# Designing a nanobody against a bacterial EthD domain-containing protein

The target, an EthD domain-containing protein: MTEVKGFKHVGLLTKKKDQSFDDFVEHWKEIHTAITLKLPGLRAYVLNPIDRRVYPDSPIDGFSELWFDSLEDAVAAFDSPIGKAAFIDVPNFVDTVAVTYVTEIKKL

The starting nanobody binder, numbered sequentially along its chain: EVQLVESGGGVVQPGGSLRLSCAASGFTLGAYNVYWYRQAAGIERELIAAIIRGGITKYVDSVKGRFTISRDNSENTMYLQMNSLRAEDTGLYYCARSDTWSGPRPDESDFLSWGQGTLVTVSS

Co-folded model of the target and the binder:
């Protein structure tokens, strides 16, 4: 029996076409993260740039993981002034973002 | 079952006001990018207004200052307040949702669901 407490926002990202992968990661890691870490109710934040040496043809350039206590808390966080500021920054380094919400099942 | 149901359309004189509603069921509206589109007879649907992630509102130029999009997450409902209505605002108004943002102009192929529409007629 495996159950994991925690509600997670997942964003699947592609970088801007004329931006290098290194610049995409640097903006995400330094500029975007500085905004996102201030989201109300955010419990954890993990950045997952894909390894383009392994997957040169990947349809995504990375995915974000943001933990909240509930869907309602995540929605409220993104509706906040910080959430607005975070999404205003998205077009500076992201071409597309697809969002889903998951319930984490941790096995180890 | 996932549904979007528009309401609040009707006949109004130029300069009048209407408030459209888009009631969502089977999903949490606040978790999605949500849109109002309008379709006049013989014309492709056009984007009117959106609430995207971050609560960011967008409007087409022809409705700025006259229309206000809003969302009430506790009622799972989106609204379009339409003021100073004009004859060219006549059309079928649809709401739509997407889990994907792909730039300033949304790609309608990413839209997950649409309502059936509510008719707005502006005539004297």

All structures and binding effects here come from computation, not from experiment.

## Ala31 to Tyr, Ile52 to Gln, Gly103 to Ala

This mutant is predicted to bind far worse than the starting design, which remains the running best. Originally, the binder's Ala31 rests against target Tyr101, Ile52 meets target Phe87, and Gly103 grazes target Asp95. The mutant cannot be placed reliably, so its contacts are unknown. Crowding at 31 or a polar amide beside Phe87 could be responsible.

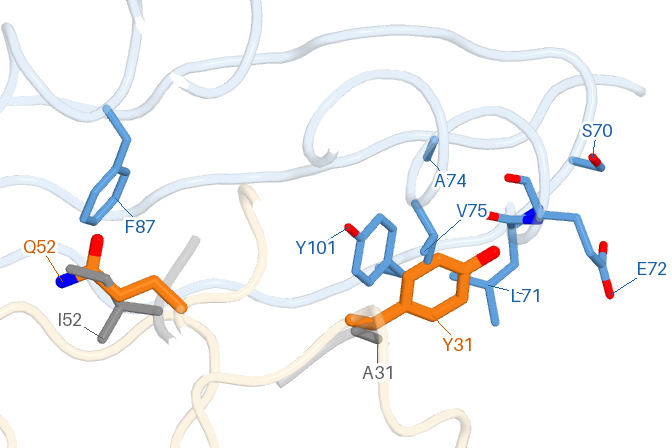
Ala31 to Tyr and Ile52 to Gln, overlaid on the earlier pose near target Phe87 and Tyr101, with old side chains gray, new ones orange and target residues blue. The close-ups each come from a single predicted structure, whose polar contacts are dashed; only those that persist from model to model count as bonds in the text.

## Asp99 to Leu

This single substitution is expected to reduce affinity greatly. Binder Asp99, in CDR3, makes a backbone hydrogen bond with Val99 in a target strand; with leucine, no dependable complex emerges. Leucine has the same backbone groups, so the side chain presumably matters to this pairing.

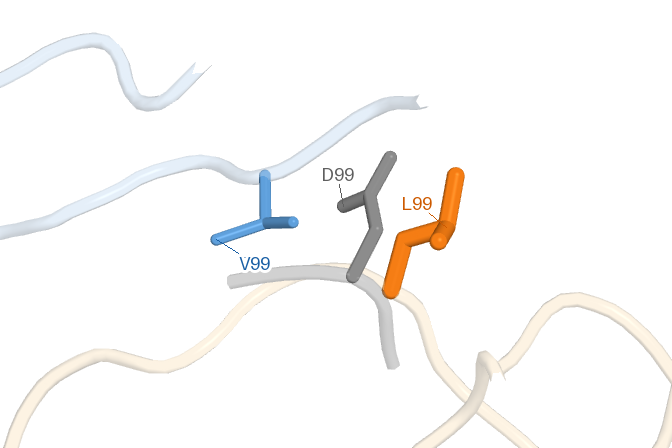
Asp99 to Leu beside target Val99.

## Ile56 to Val, Asp99 to Tyr, Thr100 to Val

The mutant is far inferior by the score, and its binding mode is uncertain. In the running best, Ile56 lies against target Lys84, Phe87 and Ile88, and Thr100 against target Ala98. Valine may fill the helical patch less well, while tyrosine again enlarges binder position 99.

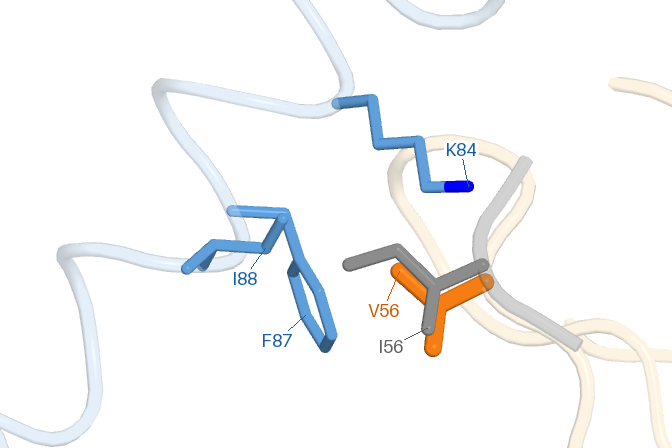
Ile56 to Val with target Lys84, Phe87 and Ile88.

## Arg53 to Pro, Gly54 to Ala, Ile56 to Arg

Predicted binding is much worse. Before these CDR2 substitutions, Arg53 contacts target Phe87 and Val99 and hydrogen-bonds to Tyr101, while Gly54 bonds to the backbone of target Phe78. No trustworthy arrangement replaces this one. Proline and alanine may restrict the loop, and arginine brings charge to the largely nonpolar site of Ile56.

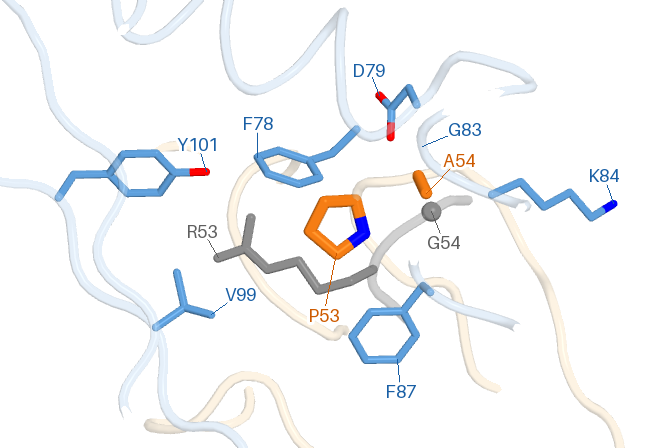
Arg53 to Pro and Gly54 to Ala, overlaid on the earlier pose near target Phe78, Phe87 and Tyr101.

## Gly30 to Phe, Arg53 to Leu, Thr100 to Ile

A large reduction in affinity is expected. Binder Gly30 only brushes target Val75, and the mutant's placement is too uncertain to show whether a ring fits there. Leucine cannot reproduce the side-chain hydrogen bonding of Arg53, one possible cause among the three changes.

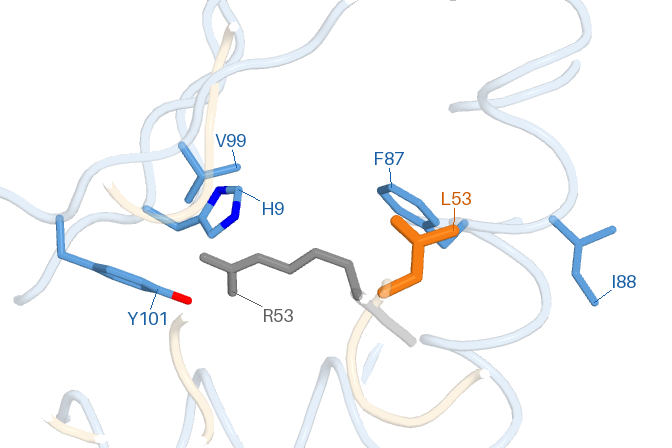
Arg53 to Leu, overlaid on the earlier pose near target His9, Phe87 and Tyr101.

## Gly54 to Pro, Ile56 to His, Gly103 to Arg

By the score, this combination is far inferior, and it yields no reliable contacts. Proline lacks both the flexibility and the backbone NH of glycine, so it may disturb the bond to target Phe78. Histidine may also suit target Phe87 and Ile88 less well than isoleucine does.

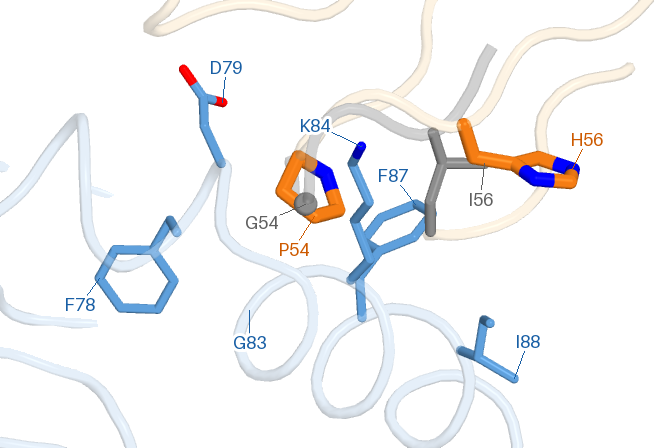
Gly54 to Pro and Ile56 to His near target Phe78, Phe87 and Ile88.

## Gly30 to Phe, Arg53 to Leu, Asp99 to Asn

This mutant is also predicted to bind far worse, with its position on the target unresolved. It shares Phe30 and Leu53 with an earlier poor mutant, which casts suspicion on that pair but says little about Asn99.

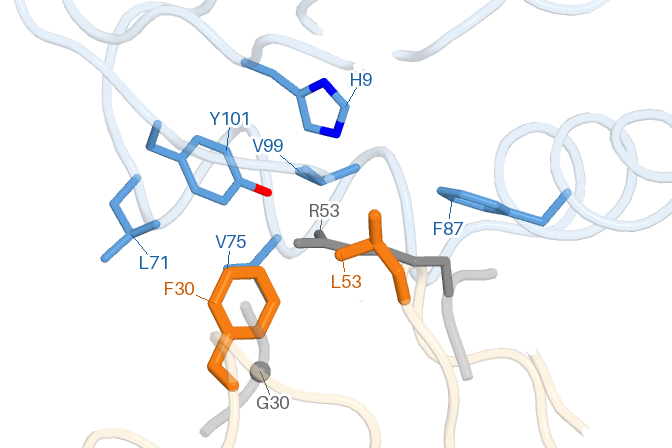
Arg53 to Leu and Gly30 to Phe with target Val75, Phe87 and Tyr101.

## Arg53 to Tyr, Trp101 to Met, Ser102 to Ala

Affinity is expected to fall sharply. Binder Trp101 normally touches target Phe87, Val90, Pro91 and Val97 and pairs with the Val97 backbone, while Ser102 sits against target Thr96. The new contacts cannot be determined, but losing the broad indole ring together with Arg53 plausibly undermines both loops.

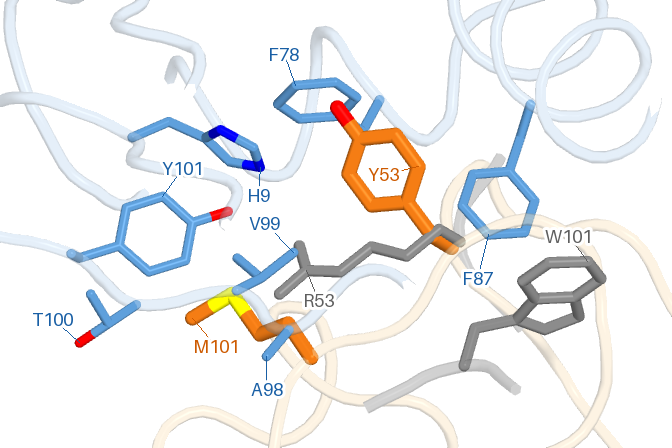
Trp101 to Met and Arg53 to Tyr, overlaid on the earlier pose near target Phe78, Phe87 and Val99.

## Ala31 to Leu, Asp99 to Met, Ser102 to Gln

The result is far inferior by the score, without a credible bound structure. All three side chains grow, opposite target Tyr101, Val99 and Thr96 respectively. Methionine at binder position 99 may share the difficulty that leucine has there.

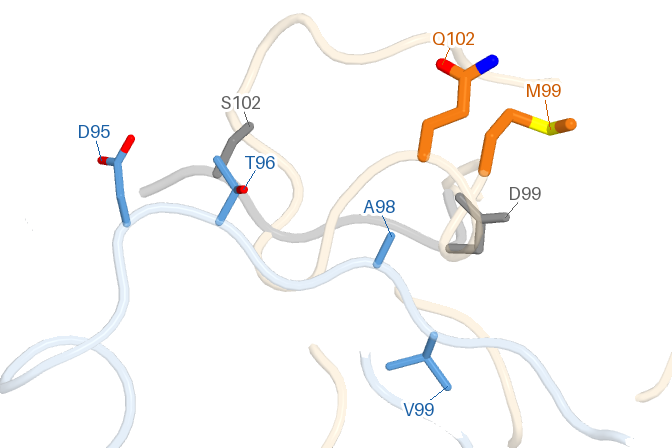
Asp99 to Met and Ser102 to Gln, overlaid on the earlier pose near target Thr96 and Val99.

## Asp99 to Asn

This mutant is predicted to bind better and becomes the running best. Asn99 keeps the backbone pairing with target Val99 and adds a side-chain hydrogen bond to that backbone. Asparagine is about the size of aspartate but can donate hydrogen bonds, which probably suits a strand edge. The gain comes even though Arg53 loses contact with target Val99 and Gly54 loses its bond to target Phe78.

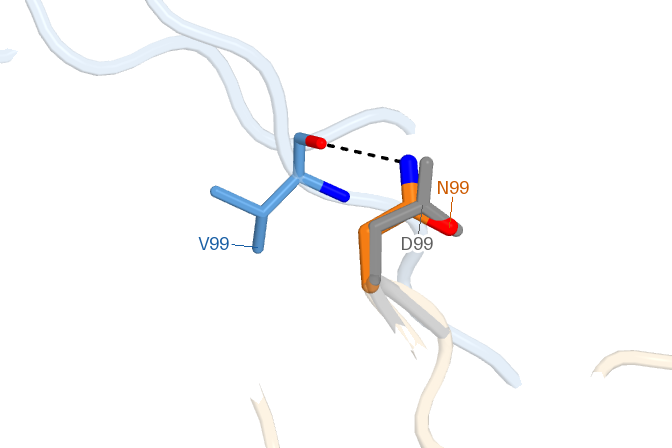
Asp99 to Asn beside target Val99.

## Thr28 to Ser, Asn33 to Phe, Ile52 to Ala

Together these are superior by the score, and all three are carried forward. Binder Asn33 has no steady partner, whereas Phe33 reaches target Phe87 and Val99. Ala52 still meets Phe87 and may make room for the new ring. Ser28 retains only a trace of threonine's contact with target Leu71.

Elsewhere, Gly54 gains hydrogen bonds to target Phe78 and Asp79, and Gly103 pairs with the backbone of target Asp95. Meanwhile Thr100 eases away from target Ala98, and Trp101 from target Val90 and Pro91.

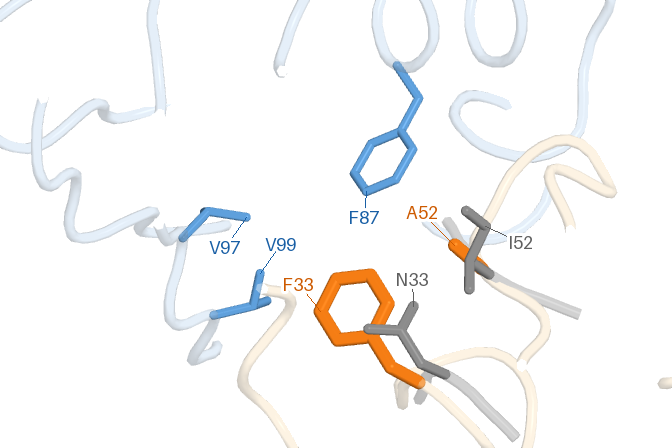
Asn33 to Phe and Ile52 to Ala with target Phe87, Val97 and Val99.

## Ala31 to Ile, Arg53 to Val, Thr100 to Ile

These substitutions are expected to reduce affinity and are not kept. In the running best, Arg53 now hydrogen-bonds to target His9 and lies against His9, Phe78 and Phe87. Val53 makes no steady contact, the Gly54 hydrogen bonds disappear, and framework Arg71 loses its salt bridge to target Asp79. Ile31 merely skims target Val75, and the closer fit of Ile100 on target Ala98 apparently cannot compensate.

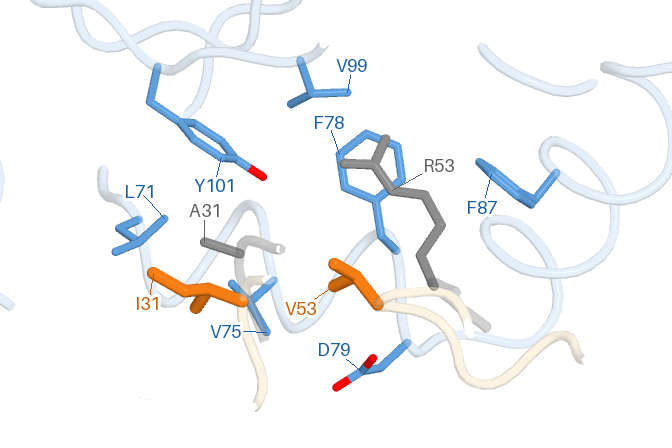
Arg53 to Val and Ala31 to Ile near target Val75, Phe78 and Phe87.

## Arg53 to Val

With valine alone, the binder is predicted to bind far worse. Val53 touches target Phe78 but loses His9 and Phe87, although binder Ala31 gains contact with target Tyr101. This isolates the importance of Arg53, probably for its reach and hydrogen bonding. The contacts do not clearly explain why the preceding triple mutant suffers less.

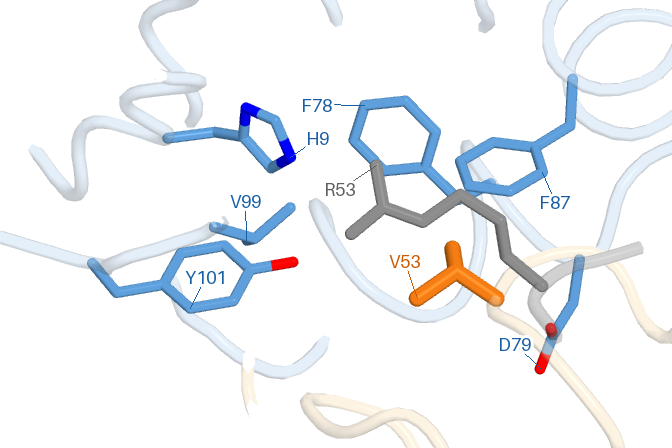
Arg53 to Val with target His9, Phe78 and Phe87.

## Ser28 to Thr, Phe33 to Asn, Gly54 to Arg

Far inferior by the score, this mutant has no well-defined placement. It removes the ring that meets target Phe87 and Val99, and adds a long side chain where the binder's backbone approaches target Phe78 and Asp79. Either change could be costly.

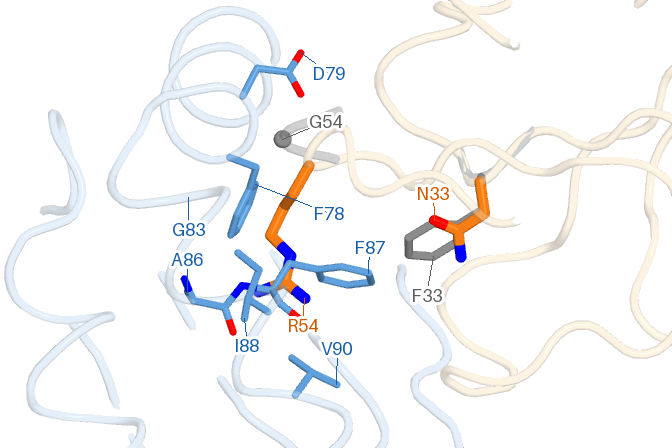
Gly54 to Arg and Phe33 to Asn, overlaid on the earlier pose near target Phe78, Asp79 and Phe87.

## Thr100 to Ile, Gly103 to Arg, Pro104 to Asp

This set is expected to enhance affinity and gives the new running best. Ile100 settles on target Ala98, a nonpolar match. Arg103 preserves the backbone pairing with target Asp95, extends along Lys16, Pro91 and Asp95, and hydrogen-bonds to the Pro91 backbone.

These gains seem to outweigh the like charges placed together: Arg103 near target Lys16, and Asp104 near target Asp95, which proline only grazes. Ile100 and Arg103 both appear in earlier poor mutants, so a losing combination does not rule out its members.

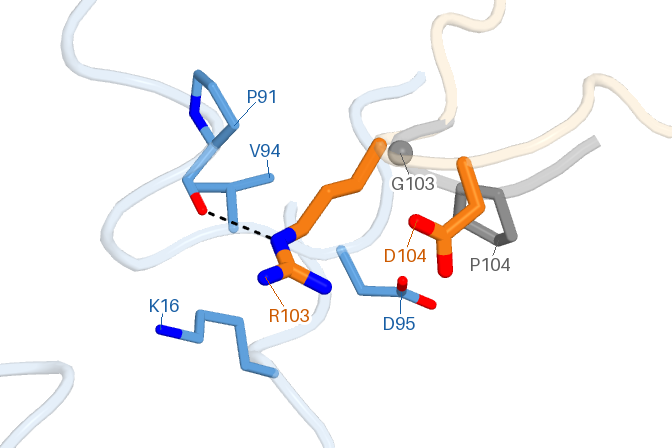
Gly103 to Arg and Pro104 to Asp with target Lys16, Pro91 and Asp95.

## Gly30 to Thr

The mutant is predicted to bind worse, so glycine stays. Like glycine, Thr30 hardly touches target Val75, and it adds only a glancing contact with Asp79. Binder Arg53 trades target Phe87 for Val99, and Gly54 loses its bond to target Phe78, suggesting that CDR1 can affect how CDR2 sits.

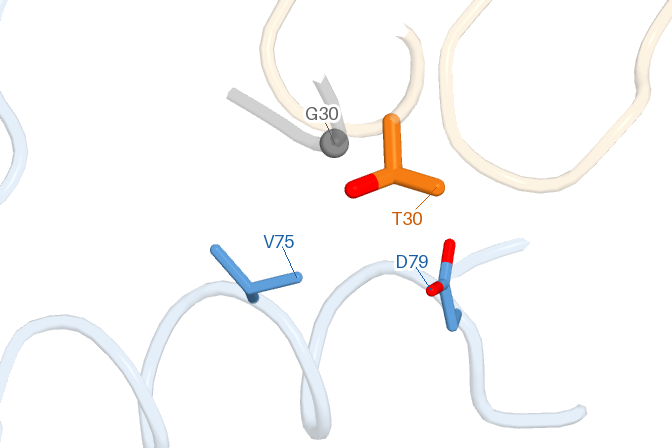
Gly30 to Thr near target Val75 and Asp79.

## Ser28 to Gln, Ser102 to Phe, Arg103 to Ser

This mutant is far inferior by the score and is set aside. Gln28 gains contact with target Leu71 and a hydrogen bond to Glu72, while Phe102 remains as peripheral as serine. Ser103 hydrogen-bonds to target Val94 and Asp95 but gives up Lys16 and Pro91. That loss may matter, though the contacts do not explain so large a drop.

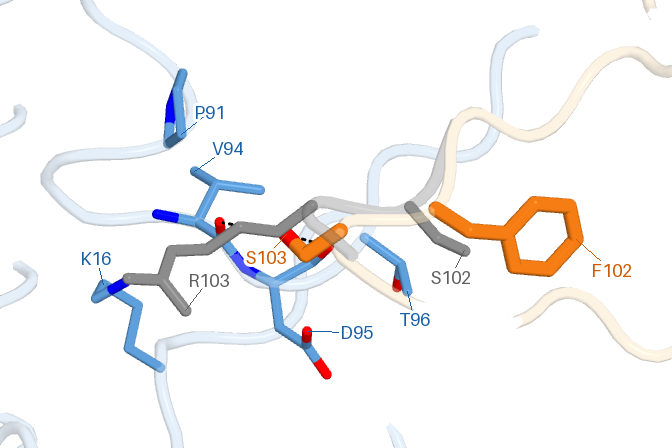
Arg103 to Ser and Ser102 to Phe near target Pro91, Asp95 and Thr96.

## The resulting design

The overall best carries Thr28 to Ser, Asn33 to Phe, Ile52 to Ala, Asp99 to Asn, Thr100 to Ile, Gly103 to Arg and Pro104 to Asp. It is predicted to bind far better than the starting design, with a confidently modelled interface.

Its sequence: EVQLVESGGGVVQPGGSLRLSCAASGFSLGAYFVYWYRQAAGIERELIAAIARGGITKYVDSVKGRFTISRDNSENTMYLQMNSLRAEDTGLYYCARSNIWSRDRPDESDFLSWGQGTLVTVSS

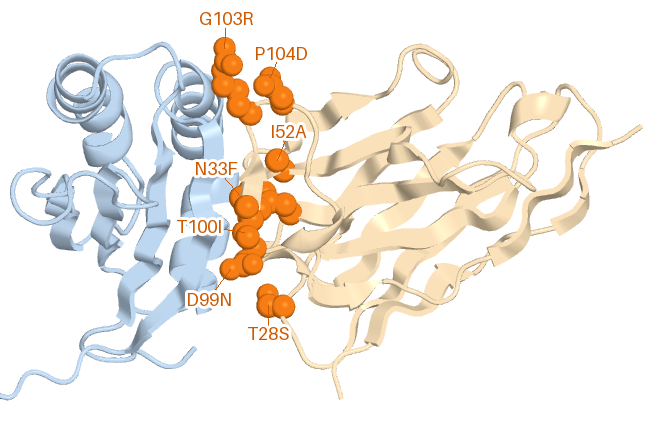
The whole final complex, with the target pale blue, the binder pale orange and side chains that differ from the start as orange spheres.

## What this target wants from a binder

The predictions favor nonpolar cover around target Phe87, supplied by binder Phe33, Ala52, Ile56 and Trp101, with the tryptophan again touching target Val90 and Pro91 in the final model. They favor a long hydrogen-bonding arginine at 53, reaching target His9, and glycine at 54. Framework Arg71 and Asn73 provide polar partners for target Asp79.

Along the target strand from Asp95 to Val99, they favor backbone pairing through binder positions 99, 101 and 103. The small amide of Asn99 is the only gain shown in isolation; aromatic Phe33, nonpolar Ile100 and long Arg103 are supported only within combinations.

The predictions disfavor leucine at binder position 99, valine at 53 and threonine at 30, each tested alone. Less directly, they argue against other bulky residues at 99 and against replacing Gly54, Ile56 or Trp101.